The target is a DUF6416 domain-containing protein from Streptomyces yangpuensis.

Target sequence: MRYLNETDPEWDRHDGGAGHDEAPWGTADGDLAHEYLAALRAQGTDNARRVFDHLVEHPGAQVTSAELDERVLGAPAGEVNPHRVSGVVSAMCKPLEGAGRRYPFTWWEQEVGVGARYGVRPSVAAVFLAARIRLDRGAGPS

Starting antibody Fv, numbered sequentially along each chain: VH: QVQLQQSGAELVKPGASVKISCKASGYTYDDEQFNWVKQRPGKGLEWIGQIILDSGFTNYNGKFKGKATLTADKSSSTAYMQFSSLTSEDSAVYFCARDIIGVPLAFDYWGQGTTLTVSS VL: DIQMTQTTSSLSASLGDRVSISCRASQDILVFLNWYQQKPDGTVKLLIHYAEELASGVPSRFSGSGFGTDYSLTITNLEQEDIATYFCQQNFLIPVTFGAGTKLEIK

The predicted pose of the binder on its target:
Amino acid sequence: MRYLNETDPEWDRHDGGAGHDEAPWGTADGDLAHEYLAALRAQGTDNARRVFDHLVEHPGAQVTSAELDERVLGAPAGEVNPHRVSGVVSAMCKPLEGAGRRYPFTWWEQEVGVGARYGVRPSVAAVFLAARIRLDRGAGPS
Amino acid sequence: QVQLQQSGAELVKPGASVKISCKASGYTYDDEQFNWVKQRPGKGLEWIGQIILDSGFTNYNGKFKGKATLTADKSSSTAYMQFSSLTSEDSAVYFCARDIIGVPLAFDYWGQGTTLTVSS
Amino acid sequence: DIQMTQTTSSLSASLGDRVSISCRASQDILVFLNWYQQKPDGTVKLLIHYAEELASGVPSRFSGSGFGTDYSLTITNLEQEDIATYFCQQNFLIPVTFGAGTKLEIK
Repeated sequence: MRYLNETDPEWDRHDGGAGHDEAPWGTADGDLAHEYLAALRAQGTDNARRVFDHLVEHPGAQVTSAELDERVLGAPAGEVNPHRVSGVVSAMCKPLEGAGRRYPFTWWEQEVGVGARYGVRPSVAAVFLAARIRLDRGAGPS
Repeated sequence: QVQLQQSGAELVKPGASVKISCKASGYTYDDEQFNWVKQRPGKGLEWIGQIILDSGFTNYNGKFKGKATLTADKSSSTAYMQFSSLTSEDSAVYFCARDIIGVPLAFDYWGQGTTLTVSS
Repeated sequence: DIQMTQTTSSLSASLGDRVSISCRASQDILVFLNWYQQKPDGTVKLLIHYAEELASGVPSRFSGSGFGTDYSLTITNLEQEDIATYFCQQNFLIPVTFGAGTKLEIK
């Protein structure tokens, strides 16, 4: 994995075509982040949740579609297909349609053989990690 | 269990270079993150930086950029910190520490510390 | 950089007492606050992460609380082995930073 520091200009130049004029995520957005995570958990599969969890657990990392397909979605060696990930990313975007919010992740241009890259700015990852902790504590241990 | 074993104490002259090691053993992970922390009496604890074992990616505290260089040997699960142009202000105990899995920059295991003394 | 302030530099208490150690961040750090214990021999151990989650093997007489900027570590039923210096540390943003420490002594 390649990593970007919090202040790297790549965070502001690559928005995956999604809502870069929309409001960014900050520490005041805990309730909305909580709602987003709950919406991911309510989807019919875990794939969007698992991909987003991976990105926020590796803040600043640029993770390729090939890496996500293999390490998160469980593609066998030699069967990695970066195109499987694009559908999961669409599902990751779905809860924010019409919310007036920048997507929590950044998308970078596709490279031959590895697909697109995805990542979460460290400060944004912290917002969602805190919301996830709150969601997990609110669900209560069994 | 998990153990972080640091190299022994160093006594060096001003202007010298030194390289301190930290070897992880026991239960280890491919993407371990090694951190270095400086402790001087009365100055508390200062995070120097981290290195990700698998990728070699580094993050430095700006205070230590140009002073410390972090490297790692993935095959031996060993992280290194090298100082150059040492001064008496570099005299301290230096710890290596490892992140909790899935909790960035919260340190669940610490090495025993390496005492560096810079003396003319 | 985020400054972490522990206003009490040292604290004396008796065996069996309950003590609380405060830590304040210069900005909102959500819940990204850890507590460490450094014994007199210099060894360091994690007590608490995510403000209130007890690390493995840490006695339940240790507890943490707080959110935003204000945090505390509480030790109940104080024991001789609790003689140590206690540091808070934020892991919200790089560079991660530590409080100056609170030294606990037993009367």

All structures and binding effects described here are predicted by computation, and none has been measured.

## Mutant 1

VH F57W + VL F32W + VL F92S appears, in the prediction, to impair binding. In the parent sequence, VH F57 rests against target Y3, VL F32 against target A126, L129 and A130, and VL F92 against target T27 and A126. The mutant cannot be placed reliably. Tryptophan may crowd its neighbours, or serine may leave a gap, but these effects cannot be separated.

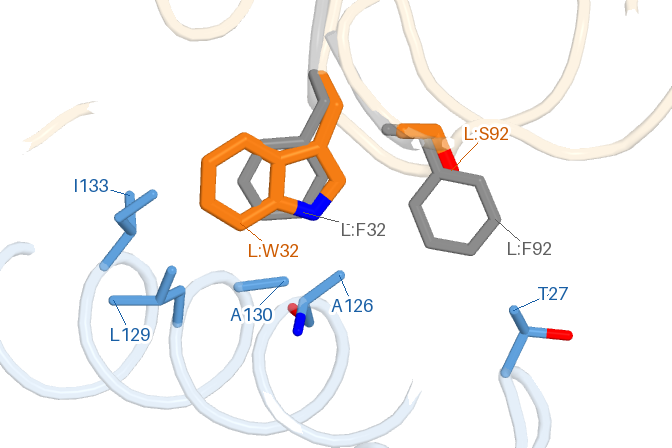
VL F32W + VL F92S laid onto the parent pose near target T27, A126, L129 and A130, with old side chains gray, new ones orange and target residues blue. These views use one predicted model apiece and draw its polar contacts as dashes; some don't hold up in repeat predictions, and the text doesn't count them.

## Mutant 2

Applied to the same parent sequence, VH D31W + VH N59Y + VL F92N is predicted to be detrimental to binding. Both VH residues start at the periphery, D31 grazing target H58 and R71, and N59 grazing target N5. No dependable pose emerges. Losing the VL F92 ring is again a possible cause, though the bulkier VH residues may contribute.

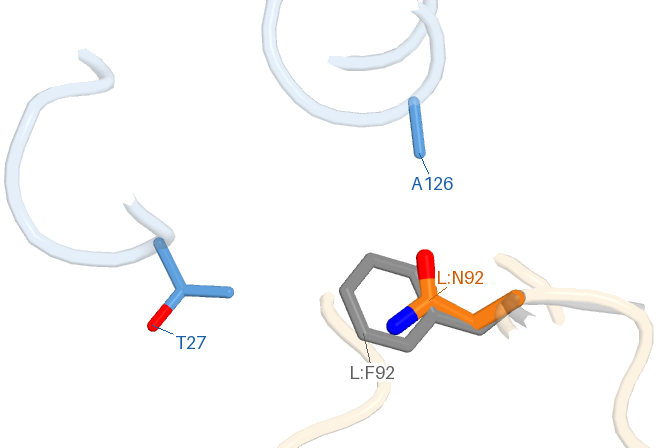
VL F92N laid onto the parent pose beside target T27 and A126.

## Mutant 3

VL E53W renders the binder less potent in the model. The glutamate forms a salt bridge with target R137, which neutral tryptophan cannot preserve. The new geometry is uncertain, but the lost charge pairing is a plausible explanation.

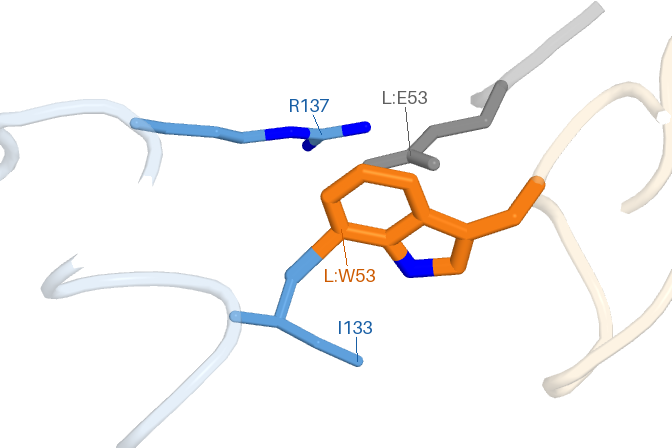
VL E53W beside target I133 and R137.

## Mutant 4

Per the model, VH Q33R probably boosts affinity. Glutamine has no consistent contact, whereas the longer arginine just reaches target E57 and P59. With so light a touch, attraction to the acidic E57 is a likelier explanation than packing. The swap enters the parent sequence.

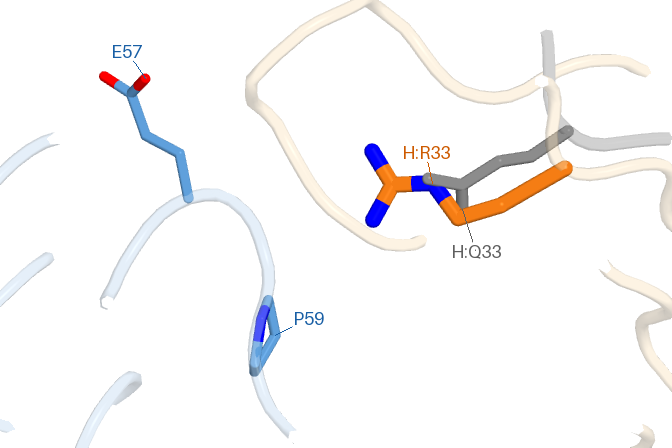
VH Q33R beside target E57 and P59.

## Mutant 5

For VL L30I, the predicted affinity marks a steep decline from the parent sequence. Leucine lies against target A130, and the isoleucine mutant has no well-defined binding mode. The side chains are equal in size, so branching closer to the backbone may fit this helical surface poorly.

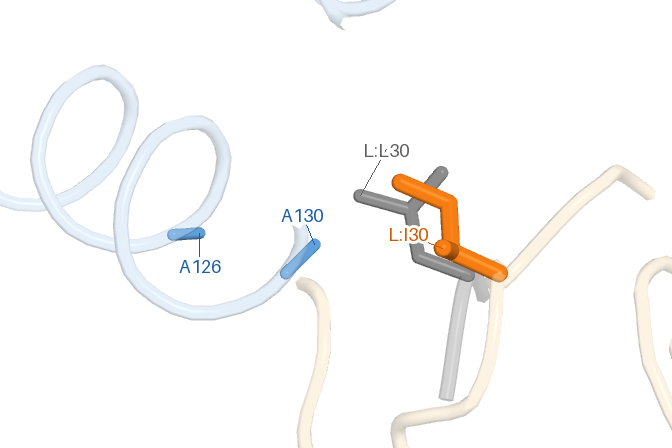
VL L30I beside target A126 and A130.

## Mutant 6

Under VL F32L, the computed affinity moves upward. Leucine keeps the contacts with target A126 and L129 but gives up A130, and the binder shifts. VH R33 now hydrogen-bonds to the backbone of target E57, the VH G102 backbone bonds to target R132, and VH F57 meets target M1. Meanwhile, VH I52 leaves target Y3 and VL V31 leaves target A130. The smaller side chain may let the Fv settle more favourably, and it is carried forward.

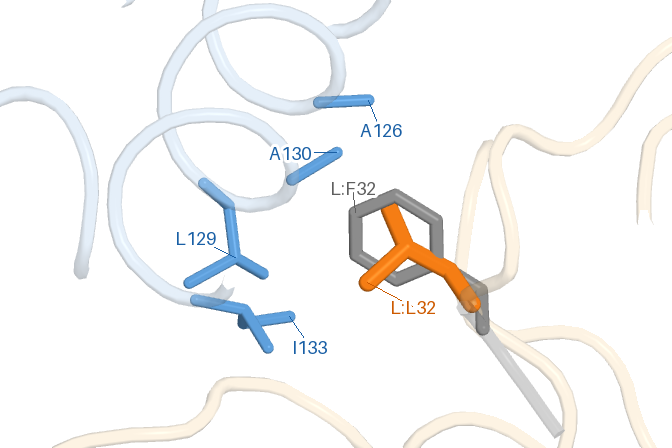
VL F32L beside target A126, L129, A130 and I133.

## Mutant 7

VH R33M + VH N59Q + VL Y50F appears to impair modelled binding severely. In the parent sequence, VH R33 hydrogen-bonds to target H58 and the E57 backbone, VH N59 lies against target Y3, and VL Y50 meets target I133. The mutant's placement is unresolved. Methionine cannot reproduce the arginine's hydrogen bonds, making it a likely contributor, although no swap is isolated here.

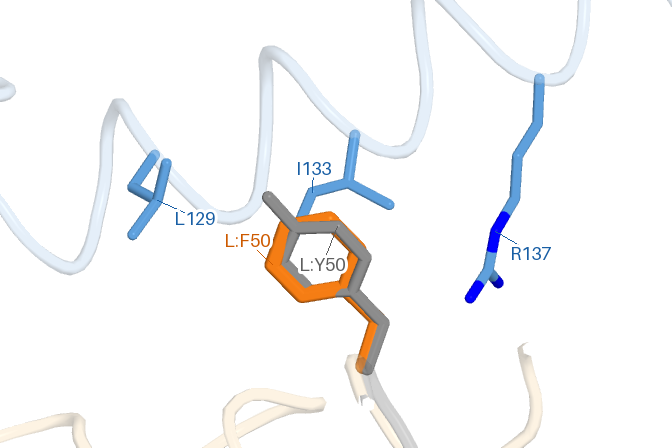
VL Y50F laid onto the parent pose near target L129, I133 and R137.

## Mutant 8

Applied alone, VL F92K is predicted to be highly detrimental to binding. Phenylalanine covers target T27 and A126, and with lysine no trustworthy pose is found. A flexible, charged side chain is probably a poor cover for these small residues. The serine and asparagine mutants are consistent with a need for nonpolar bulk here.

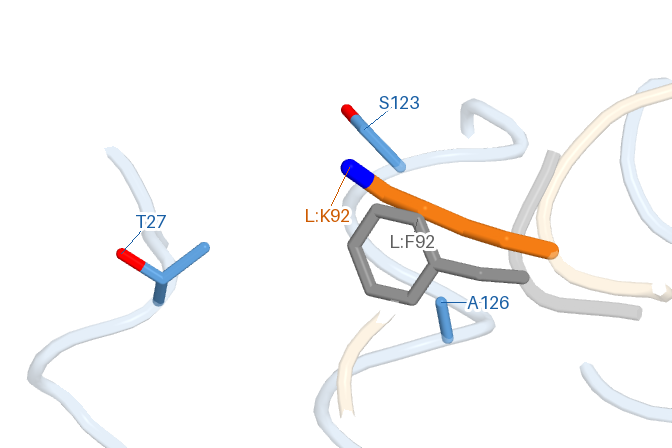
VL F92K beside target T27, S123 and A126.

## Mutant 9

VH D54S + VH S55L + VH T58I is expected to render the binder far more potent. VH position 54 trades its salt bridge with target R71 for a backbone hydrogen bond to the same residue. Where VH S55 has no lasting contact, leucine nestles against target H58, E67 and R71, presumably using the nonpolar portions of their side chains. VH position 58 has no steady partner before or after. The added packing is an appealing explanation, but the gain belongs to the combination, and all three swaps join the parent sequence.

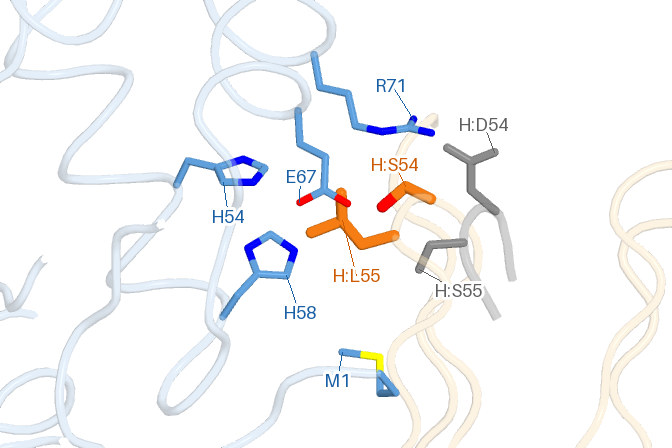
VH D54S + VH S55L beside target H54, H58, E67 and R71.

## Mutant 10

According to the model, VH P104R probably lowers affinity sharply. Proline fits against target E57, P59 and L129, whereas the mutant cannot be positioned with confidence. Arginine may be too large for this site despite the nearby acid, and removing proline may also loosen CDR-H3.

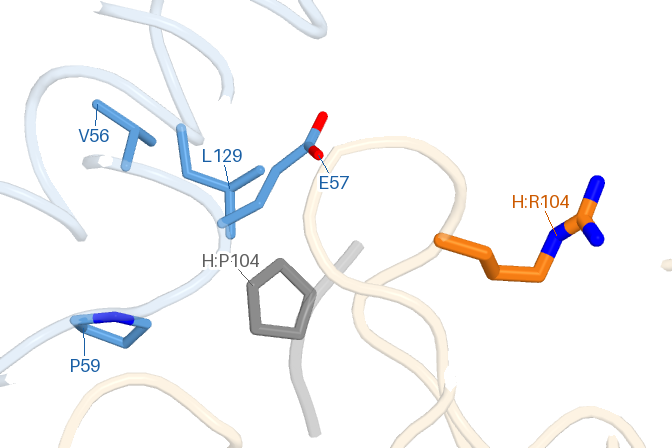
VH P104R laid onto the parent pose near target V56, E57, P59 and L129.

## Mutant 11

For VL Y50V, the predicted affinity shows no clear departure from the parent sequence. Tyrosine at this stage contacts target A130, I133 and R137 and hydrogen-bonds to the A130 backbone. Valine retains only the I133 contact, suggesting that the other interactions add little net benefit. The parent sequence keeps tyrosine.

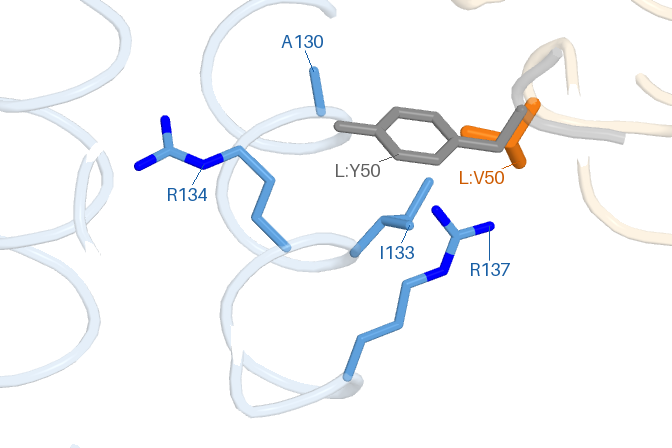
VL Y50V beside target A130, I133 and R137.

## Mutant 12

Under VL Y50I + VL E52S + VL N91P, the computed affinity falls a long way. Isoleucine keeps only target I133, serine loses the salt bridge to target R137, and proline lacks the asparagine's faint contact with target L129. Elsewhere, VL L32 loses target L129 and VL F92 loses target T27, while VH F57 gains target R2. Since valine is tolerated at VL position 50, the missing charge or a proline-distorted CDR-L3 seems the likelier cause, though neither is tested alone.

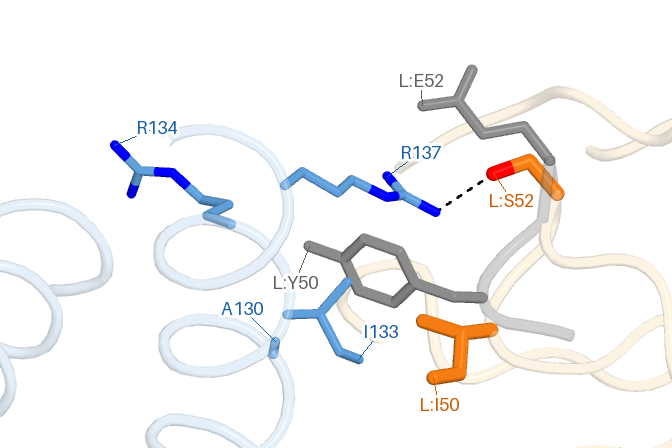
VL Y50I + VL E52S beside target A130, I133 and R137.

## Mutant 13

VH R33N appears to weaken predicted binding greatly. Arginine hydrogen-bonds to target H58 and the E57 backbone, whereas asparagine makes no stable contact. VL L32 also loses target L129, and VL Y50 loses target A130. Together with the earlier glutamine, this suggests that polarity alone is insufficient without arginine's reach and perhaps its charge.

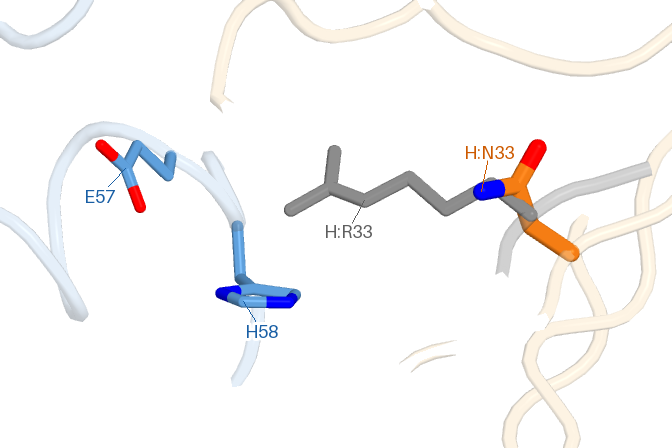
VH R33N beside target E57 and H58.

## Mutant 14

Applied to the parent sequence, VH V103M + VL Y50E is predicted to be beneficial for binding. Valine only brushes target L129 and I133, while the longer methionine lies against both. Glutamate gives up target A130, keeps I133 and makes a backbone hydrogen bond with R137. VH F57 also gains target R2, and VL L32 loses target L129. Fuller hydrophobic packing and extra negative charge near target R137 may each help, and the swaps are retained together.

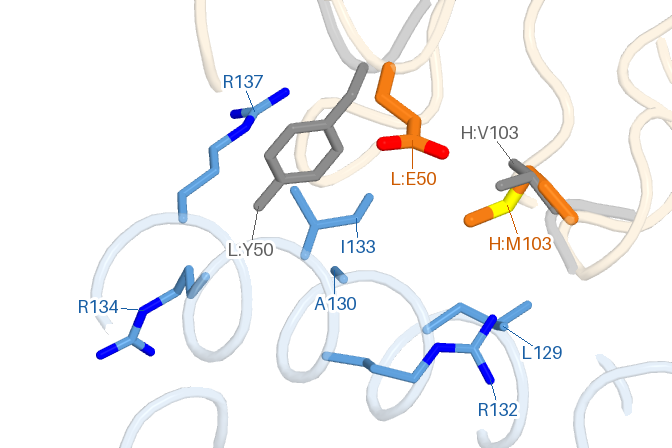
VH V103M + VL Y50E beside target L129, A130, I133 and R137.

## The resulting interface

Mutant 14 is the best design overall, with a confidently modelled interface and far better predicted binding than the starting Fv. It carries VH Q33R + D54S + S55L + T58I + V103M and VL F32L + Y50E.

Final sequence: VH: QVQLQQSGAELVKPGASVKISCKASGYTYDDERFNWVKQRPGKGLEWIGQIILSLGFINYNGKFKGKATLTADKSSSTAYMQFSSLTSEDSAVYFCARDIIGMPLAFDYWGQGTTLTVSS VL: DIQMTQTTSSLSASLGDRVSISCRASQDILVLLNWYQQKPDGTVKLLIHEAEELASGVPSRFSGSGFGTDYSLTITNLEQEDIATYFCQQNFLIPVTFGAGTKLEIK

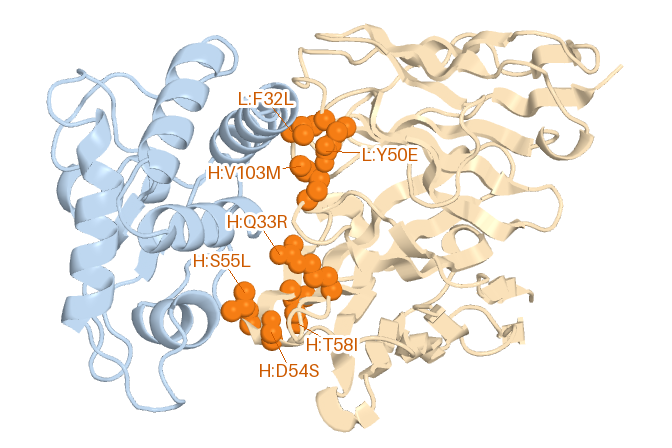
The final complex, with the target pale blue, the binder pale orange and side chains that differ from the start as orange spheres.

Around target E57, H58 and P59, the predictions favour a long hydrogen-bond donor, arginine, at VH 33 and a compact proline at VH 104. Leucine at VH 55 extends this patch to target E67 and R71, although its support comes from a combined swap. VH F57 supplies an aromatic face to target R2, Y3 and A61.

Along the target helix bearing A126, L129, A130 and I133, they favour nonpolar side chains of particular shapes: leucine at VL 30 and VL 32, phenylalanine at VL 92 and, less certainly, methionine at VH 103. Target R137 is best met by acidic residues at VL 52 and VL 53, with direct evidence for the latter, while VL 50 is more permissive.

The predictions argue against shortening VH R33, putting arginine at VH 104, moving the branch of VL L30, making VL 92 polar or charged, and removing the acidic partners of target R137.